# Side-chain swaps in a nanobody against a Helicobacter HP0268 domain-containing protein

The target was the HP0268 domain-containing protein from Helicobacter.

Target sequence: MELKIARADLHTKKKNEAKISLDEIKTRVQEHNEHAFYLDGTNTHKDMQKAKASLEKSGLRVQLNEVRYGLDDNTYIYELYVV

Starting nanobody, numbered sequentially along the chain: QVQLQESGGGLVQAGGSLRLSCAASERTFSIKVMGWFRQGPGKEREFAAAIFVYADLTYYADSVKGRFTISRDNDKNTVYLQMNSLKPDDTAVYYCAASESANDFLRGPPEAKFYWGQGTQVTVSS

The predicted pose of the binder on its target:
Amino acid sequence: MELKIARADLHTKKKNEAKISLDEIKTRVQEHNEHAFYLDGTNTHKDMQKAKASLEKSGLRVQLNEVRYGLDDNTYIYELYVV
Amino acid sequence: QVQLQESGGGLVQAGGSLRLSCAASERTFSIKVMGWFRQGPGKEREFAAAIFVYADLTYYADSVKGRFTISRDNDKNTVYLQMNSLKPDDTAVYYCAASESANDFLRGPPEAKFYWGQGTQVTVSS
């Protein structure tokens, strides 16, 4: 499963085509001590829940949050916070 | 306990530039966002700019977008605010803030739980 990475400037309309796999997330947590990953709002809620569950099955503790950066209902990204 | 120290404020003519710095006393992985709020004379403290500590993600208030640039140096636990094309309306005390919740910067004070700096005065003369 690959997830779209959040864009660098949240106010731009330009889509970010970069993706990250769940295996790369696991590697960054386990080998590089990374804890937070920000995924684009165009990833579906269902896919984000599946990603959380898959990471949890691998033994990680994961919080999935929406991060809102504007006043409109559609101006959000996802945060996967892994411990 | 995180302590924040601002520097770089001062007096500048309209059209000029300043660079603010905010150093955190220690790095903790629980801090997710750092940024800047400002409070003009007789006004409420308002959001200016934020940067995610663990990603190349930024966002700005509309009033400063295109003129201000926030950046970070995680090795120094420091964020910077480059302020260009300054206007008299930018006159304010600028406060560095840090949060364990990425959502809190849009809610603003007093409802958010931030670590705050002491503030640095920026004065833009006409």

All structures and binding outcomes described here were computed, and none was measured.

## CDR2 and a CDR1 neighbour

The first candidate, L57→M, was predicted to bind more strongly than the starting design. The start had no reliable pose, whereas M57 in CDR2 settled against target A6, R7, A8, Y38 and I77. Methionine is unbranched and flexible, and may have fitted this largely nonpolar patch better than leucine. This candidate became the running best.

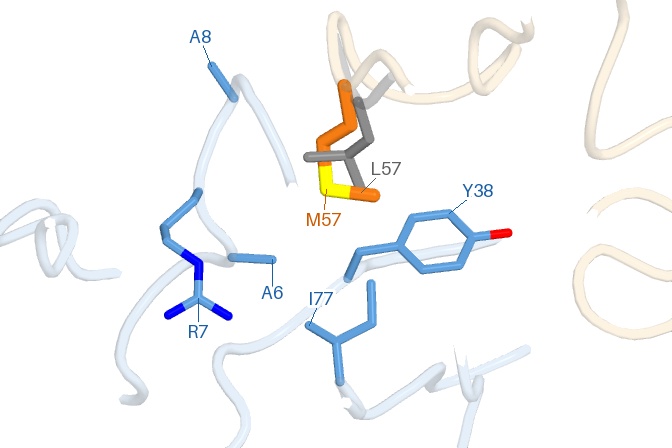
L57→M beside target A6, R7, A8, Y38 and I77, with the old side chain gray, the new one orange and target residues blue. In every panel, a dashed line is a polar contact in that particular model; a bond that most other predictions lack is treated as absent in the text.

The paired swaps Y54→V and Y59→N were predicted to reduce affinity sharply. In the running best, binder Y54 lay against target E34, H35 and A36, while binder Y59 met target L10, H11 and Y69 and hydrogen-bonded to the Y69 backbone. The candidate could not be placed reliably, perhaps because the smaller side chains did not replace the aromatic surfaces. It was discarded.

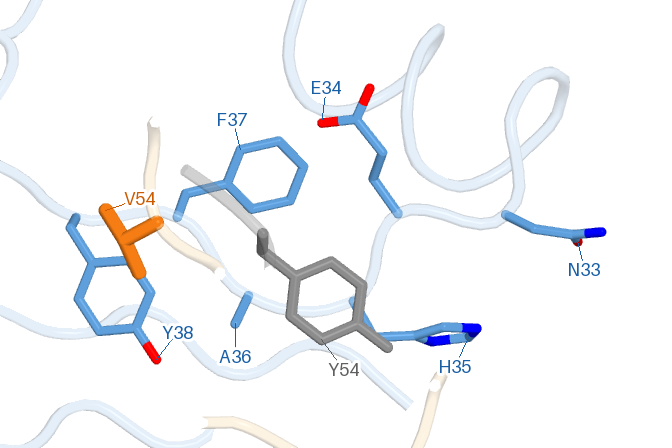
Y54→V, laid onto the earlier pose, near target E34, H35, A36 and Y38.

Applied to the running best, Y54→D with Y59→R strongly disfavored modelled binding. The same CDR2 rings gave way to charged groups, and again no dependable pose emerged. Charges are costly to bury without partners, which may have compounded the loss of packing. Neither swap could be blamed alone, and neither was kept.

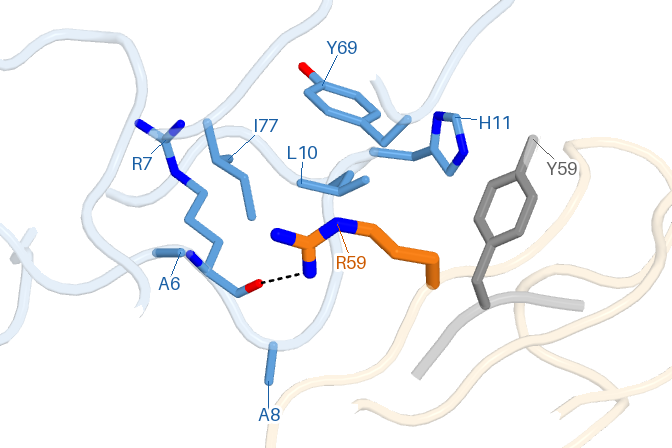
Y59→R near target A8, L10, H11, Y69 and I77.

The candidate carrying S30→R and Y54→I performed far worse than the running best in the prediction. S30 in CDR1 had only grazed target Y81, while binder Y54 had covered target E34, H35 and A36. The candidate lacked a settled pose and was dropped. Every replacement of Y54 had accompanied a steep decline, suggesting that its ring mattered, although it was never changed alone.

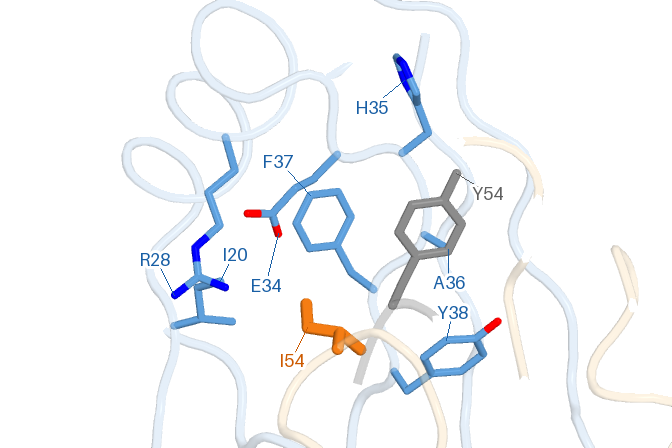
Y54→I near target E34, H35, A36, F37 and Y38.

For T58→A, binding was expected to fall steeply. The backbone of T58 in CDR2 had hydrogen-bonded to the backbones of target A8 and L10, and the candidate had no trustworthy pose. Alanine can make the same bonds, so the contacts did not explain the loss. Threonine's branched side chain may have held this segment in an extended shape suited to pairing. T58 stayed.

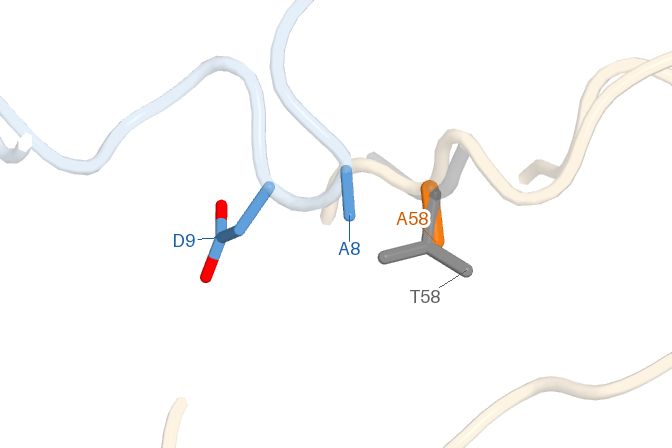
T58→A beside target A8 and D9.

## CDR1, CDR3 and the target's strands

The K32→R candidate appeared, in the computation, to bind more strongly than the running best. K32 in CDR1 had formed a salt bridge with target E79 and rested against that residue and target Y81. Arginine preserved the bridge and the Y81 contact. Its flat guanidinium group can pair with a carboxylate while lying against an aromatic ring, which plausibly suited this site. K32→R joined L57→M in the running best.

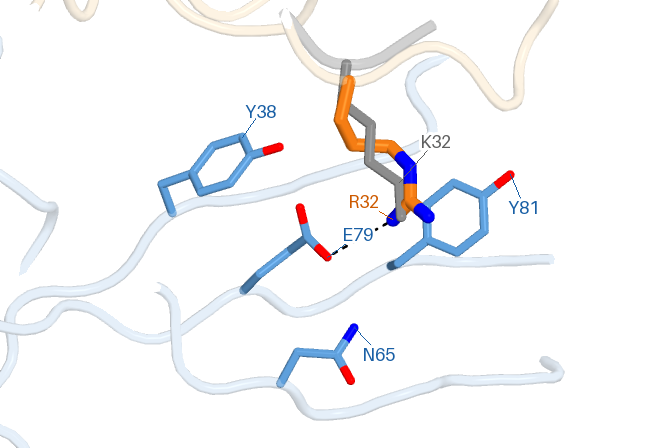
K32→R among target Y38, N65, E79 and Y81.

D104→E was predicted to be roughly neutral for affinity. Neither aspartate nor glutamate at this CDR3 position made lasting contact with the target, so a longer side chain of the same charge apparently had little to act on. The running best was unchanged.

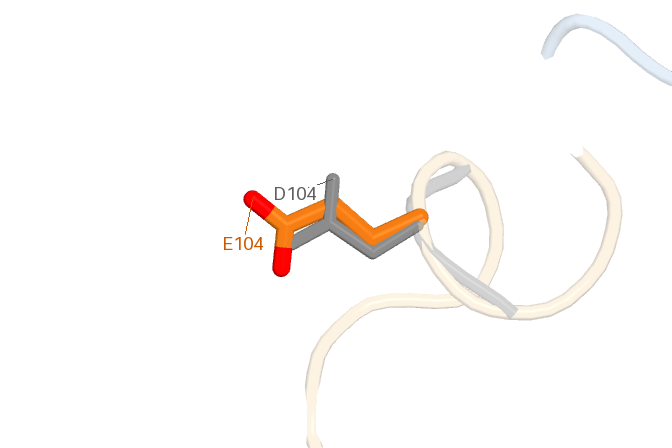
D104→E, with no target residue close enough to be drawn.

Introducing A102→H strongly disfavored computed binding. Both residues at this CDR3 position rested on target V67, but with histidine, binder N103 lost its packing on V67 and binder Y54 lost its packing on target E34. The bulky ring may have pushed the surfaces apart, with effects reaching CDR2. Alanine was retained.

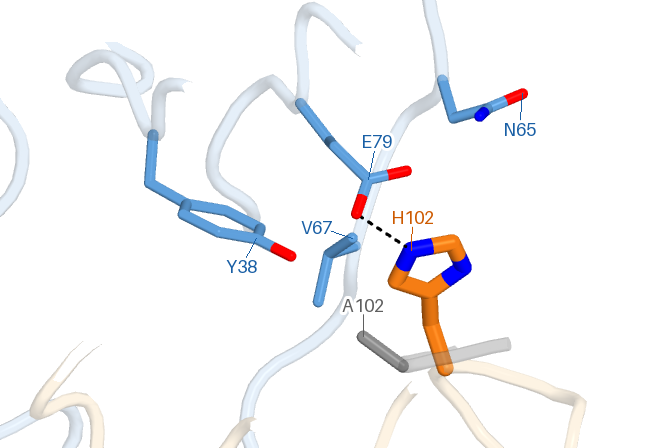
A102→H among target Y38, N65, V67 and E79.

With M57→V and A102→P together, the modelled candidate fared far worse than the running best. Binder M57 had reached target A8, Y38 and I77, whereas valine met only target L10. Proline still lay on target V67, but binder N103 no longer did, and a backbone hydrogen bond between binder Y60 and target H11 disappeared. Valine's shorter reach and proline's constrained backbone could each have contributed. Both were rejected.

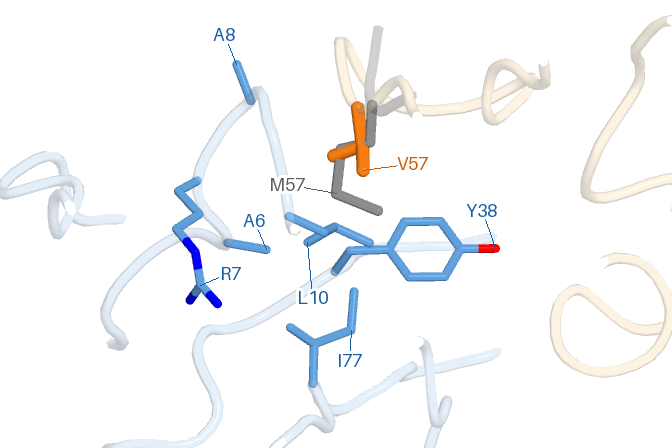
M57→V beside target A8, L10, Y38 and I77.

For R32→M, the prediction was a large fall in binding. Methionine offered a long side chain but no charge to continue the salt bridge with target E79, and the candidate had no reliable placement. Because both lysine and arginine had supported a pose, positive charge seemed to matter here beyond simple packing on target Y81. R32 remained.

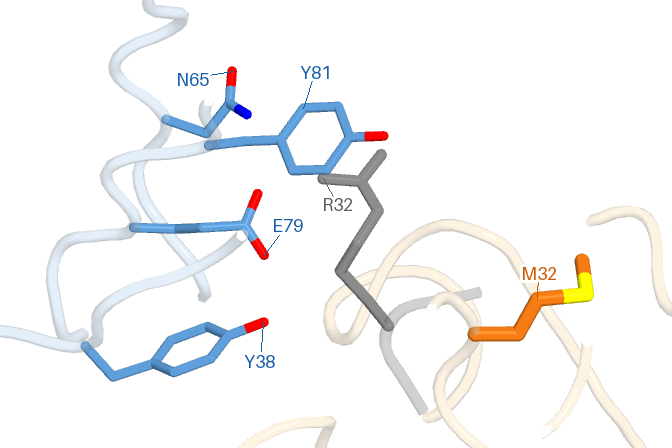
R32→M, laid onto the earlier pose, near target Y38, N65, E79 and Y81.

## CDR3 and the target loop at R68 and Y69

The candidate combining D104→E and L106→T was predicted to bind more strongly than the running best. Binder position 104, previously without a stable contact, now formed a backbone-to-backbone hydrogen bond with target R68. Binder L106 had leaned on target Y69; threonine only brushed it, and binder F105 took up packing there. Binder F52 meanwhile lost contact with target V67.

The smaller, more polar residue at 106 may have let CDR3 resettle and bring F105 to the tyrosine. D104→E alone had been neutral, but L106→T was never tried alone, so the gain could have come from threonine or from the pair. Both swaps entered the running best.

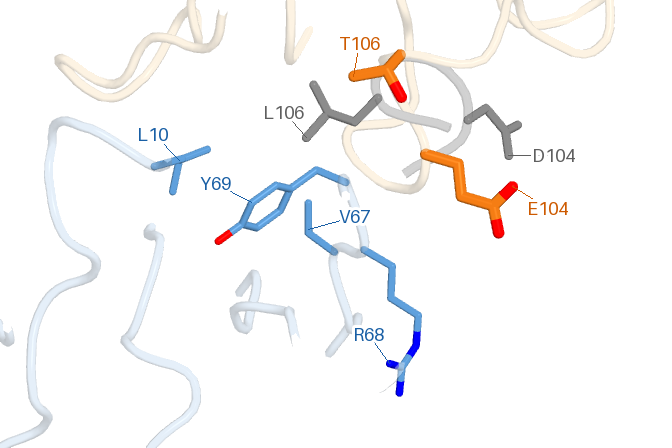
L106→T and D104→E near target L10, V67, R68 and Y69.

## Packing sites and periphery across the binder loops

M57→V on its own was computed to be strongly affinity-reducing. Methionine had spanned target A8, L10, Y38 and I77, and valine kept only L10. Binder F52 shifted from target L10 to V67 and I77, binder Y59 gained target G70, and binder F105 left target Y69. The new contacts evidently did not compensate for a side chain that was probably too short to fill the patch. Methionine was kept.

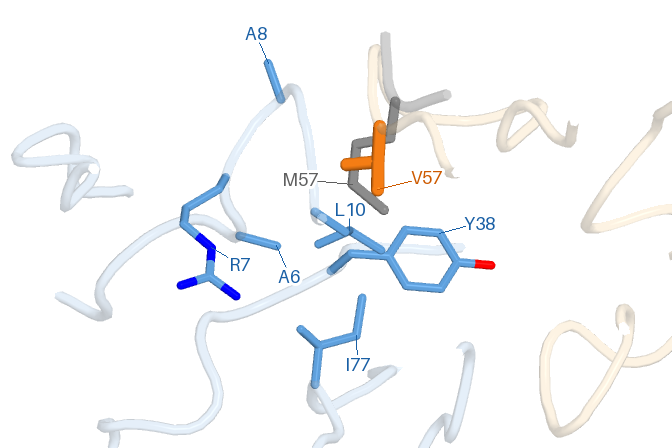
M57→V near target A6, R7, A8, L10, Y38 and I77.

Applied to the running best, F29→M disfavored predicted binding. F29 in CDR1 had lain across target H35, Y81 and V83, and methionine did not retain Y81. Binder F105 also lost target Y69, although binder F52 gained target V67 and binder R107 formed a salt bridge with target D73. A broad ring may have matched this partly aromatic surface better than a flexible chain. The swap was not adopted.

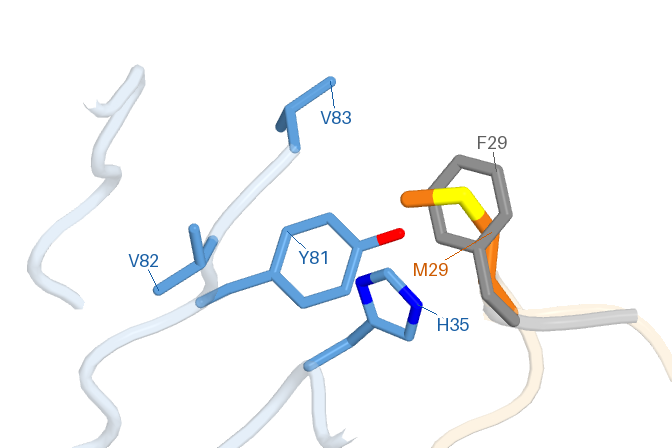
F29→M beside target H35, Y81, V82 and V83.

The E111→G candidate performed worse than the running best in the modelling. Neither residue at this CDR3 position held a contact with the target, so direct interactions offered no explanation. Elsewhere, binder M57 gained target R7 and binder A102 gained target Y38, while binder F105 lost target Y69. Glycine may have loosened the loop that presented F105. E111 stayed.

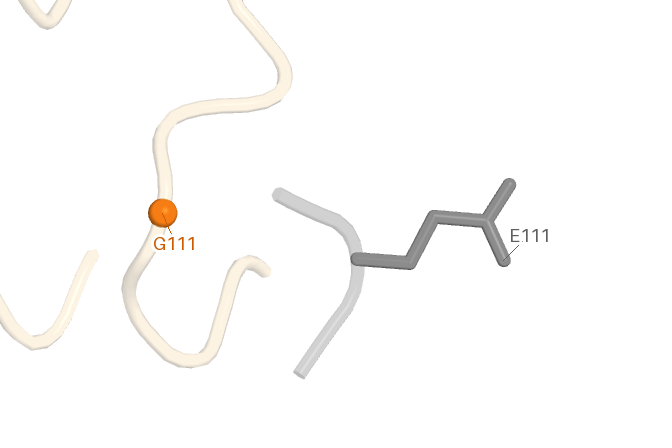
E111→G, with the old binder laid onto the new pose and no target residue near enough to be drawn.

For S30→E with A102→S, binding was expected to fall. Binder position 30 still only skimmed target Y81. S102 kept alanine's contact with target V67, added packing on target Y38, and hydrogen-bonded to target Y38 and E79. Binder F52 and Y59 gained target V67 and G70, respectively, but binder F105 lost target Y69.

The new hydrogen bonds may not have repaid the cost of stripping water from the hydroxyl, or the added negative charge in CDR1 may have been unfavorable. The effects could not be separated, and the pair was set aside.

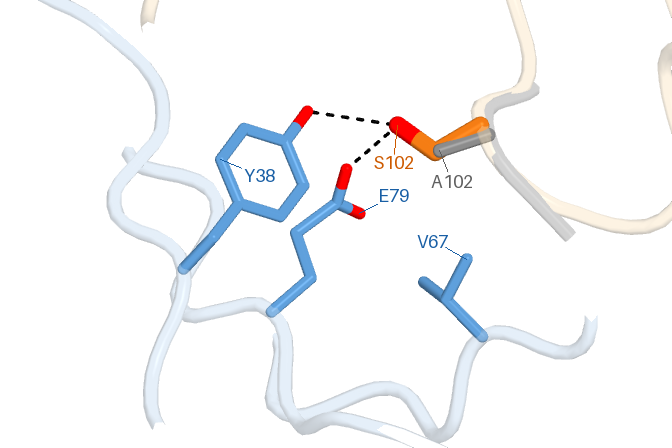
A102→S beside target Y38, V67 and E79.

The candidate with Y59→F and T106→V was predicted to bind far less strongly than the running best. Without its hydroxyl, binder residue 59 kept target L10 and Y69 but lost H11. Binder V106 pressed on target Y69 while binder F105 left it, and the backbone hydrogen bond between binder T58 and target A8 vanished. Valine, like leucine before it, may have competed with F105 for Y69, but the disturbance in CDR2 was an equally possible cause. Neither swap was retained.

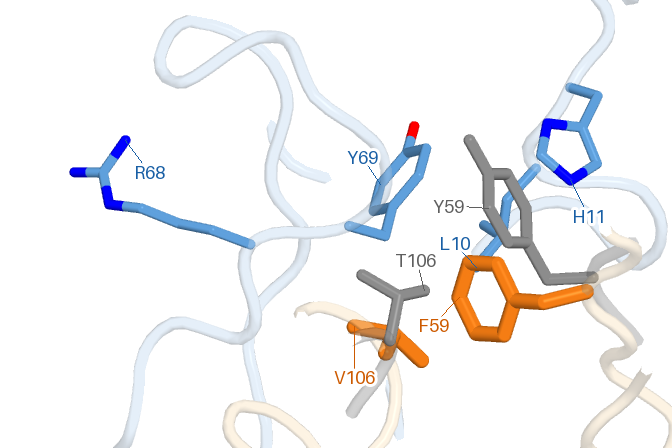
Y59→F and T106→V near target L10, H11, R68 and Y69.

F29→S with M57→V greatly reduced predicted affinity. Binder S29 kept target H35 and made a backbone hydrogen bond with target Y81, but gave up phenylalanine's packing on target Y81 and V83. Binder V57 again reached only target L10, which binder F52 no longer touched. M57→V alone had already caused a large decline, so serine's share was uncertain. The running best stood.

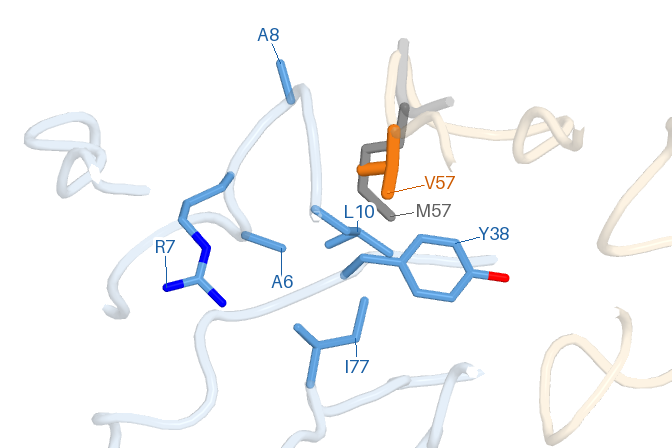
M57→V among target A6, R7, A8, L10, Y38 and I77.

## The whole interface

The best design overall carried K32→R, L57→M, D104→E and L106→T. It was predicted to bind far better than the start, with a confidently modelled interface.

Final nanobody sequence: QVQLQESGGGLVQAGGSLRLSCAASERTFSIRVMGWFRQGPGKEREFAAAIFVYADMTYYADSVKGRFTISRDNDKNTVYLQMNSLKPDDTAVYYCAASESANEFTRGPPEAKFYWGQGTQVTVSS

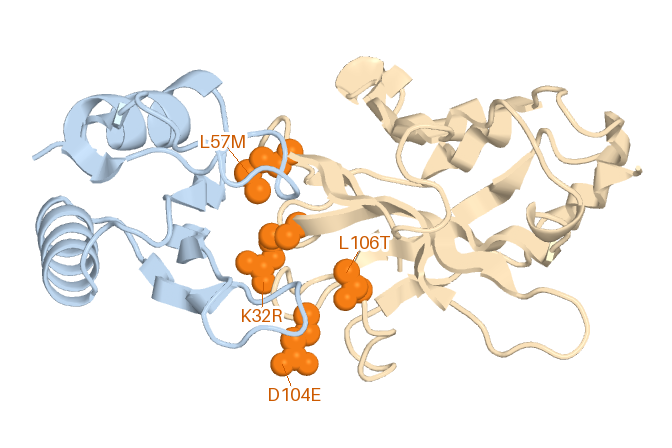
The final complex, with the target pale blue, the binder pale orange and the side chains that differ from the start as orange spheres.

In CDR2, the predictions favored a long, flexible, nonpolar methionine at 57 over target A8, L10, Y38 and I77. They also favored threonine at 58, whose backbone paired with target A8. Tyrosine appeared to suit position 54, against target E34 to A36, and position 59, against target L10, H11 and Y69, though that evidence came only from paired swaps. Binder F52 and A55 on target Y38, and framework Y60 and K65 on target H11, extended this surface but were never varied.

In CDR1, the predictions favored an aromatic ring at 29 across target H35, Y81 and V83, and a positive charge at 32, preferably arginine, facing target E79. In CDR3, they favored a small alanine at 102 on target V67, and the E104 and T106 pair. With that pair, binder N103 and E104 bonded to the backbone of target R68, and binder F105 rested on target Y69.

The clearest things to avoid were valine at 57, alanine at 58, loss of the charge at 32 and a bulky histidine at 102, followed by methionine at 29 and glycine at 111. Several candidates gained contacts yet declined in predicted binding as binder F105 left target Y69, so the predictions appeared to favor preserving the fit of all the loops over adding isolated interactions.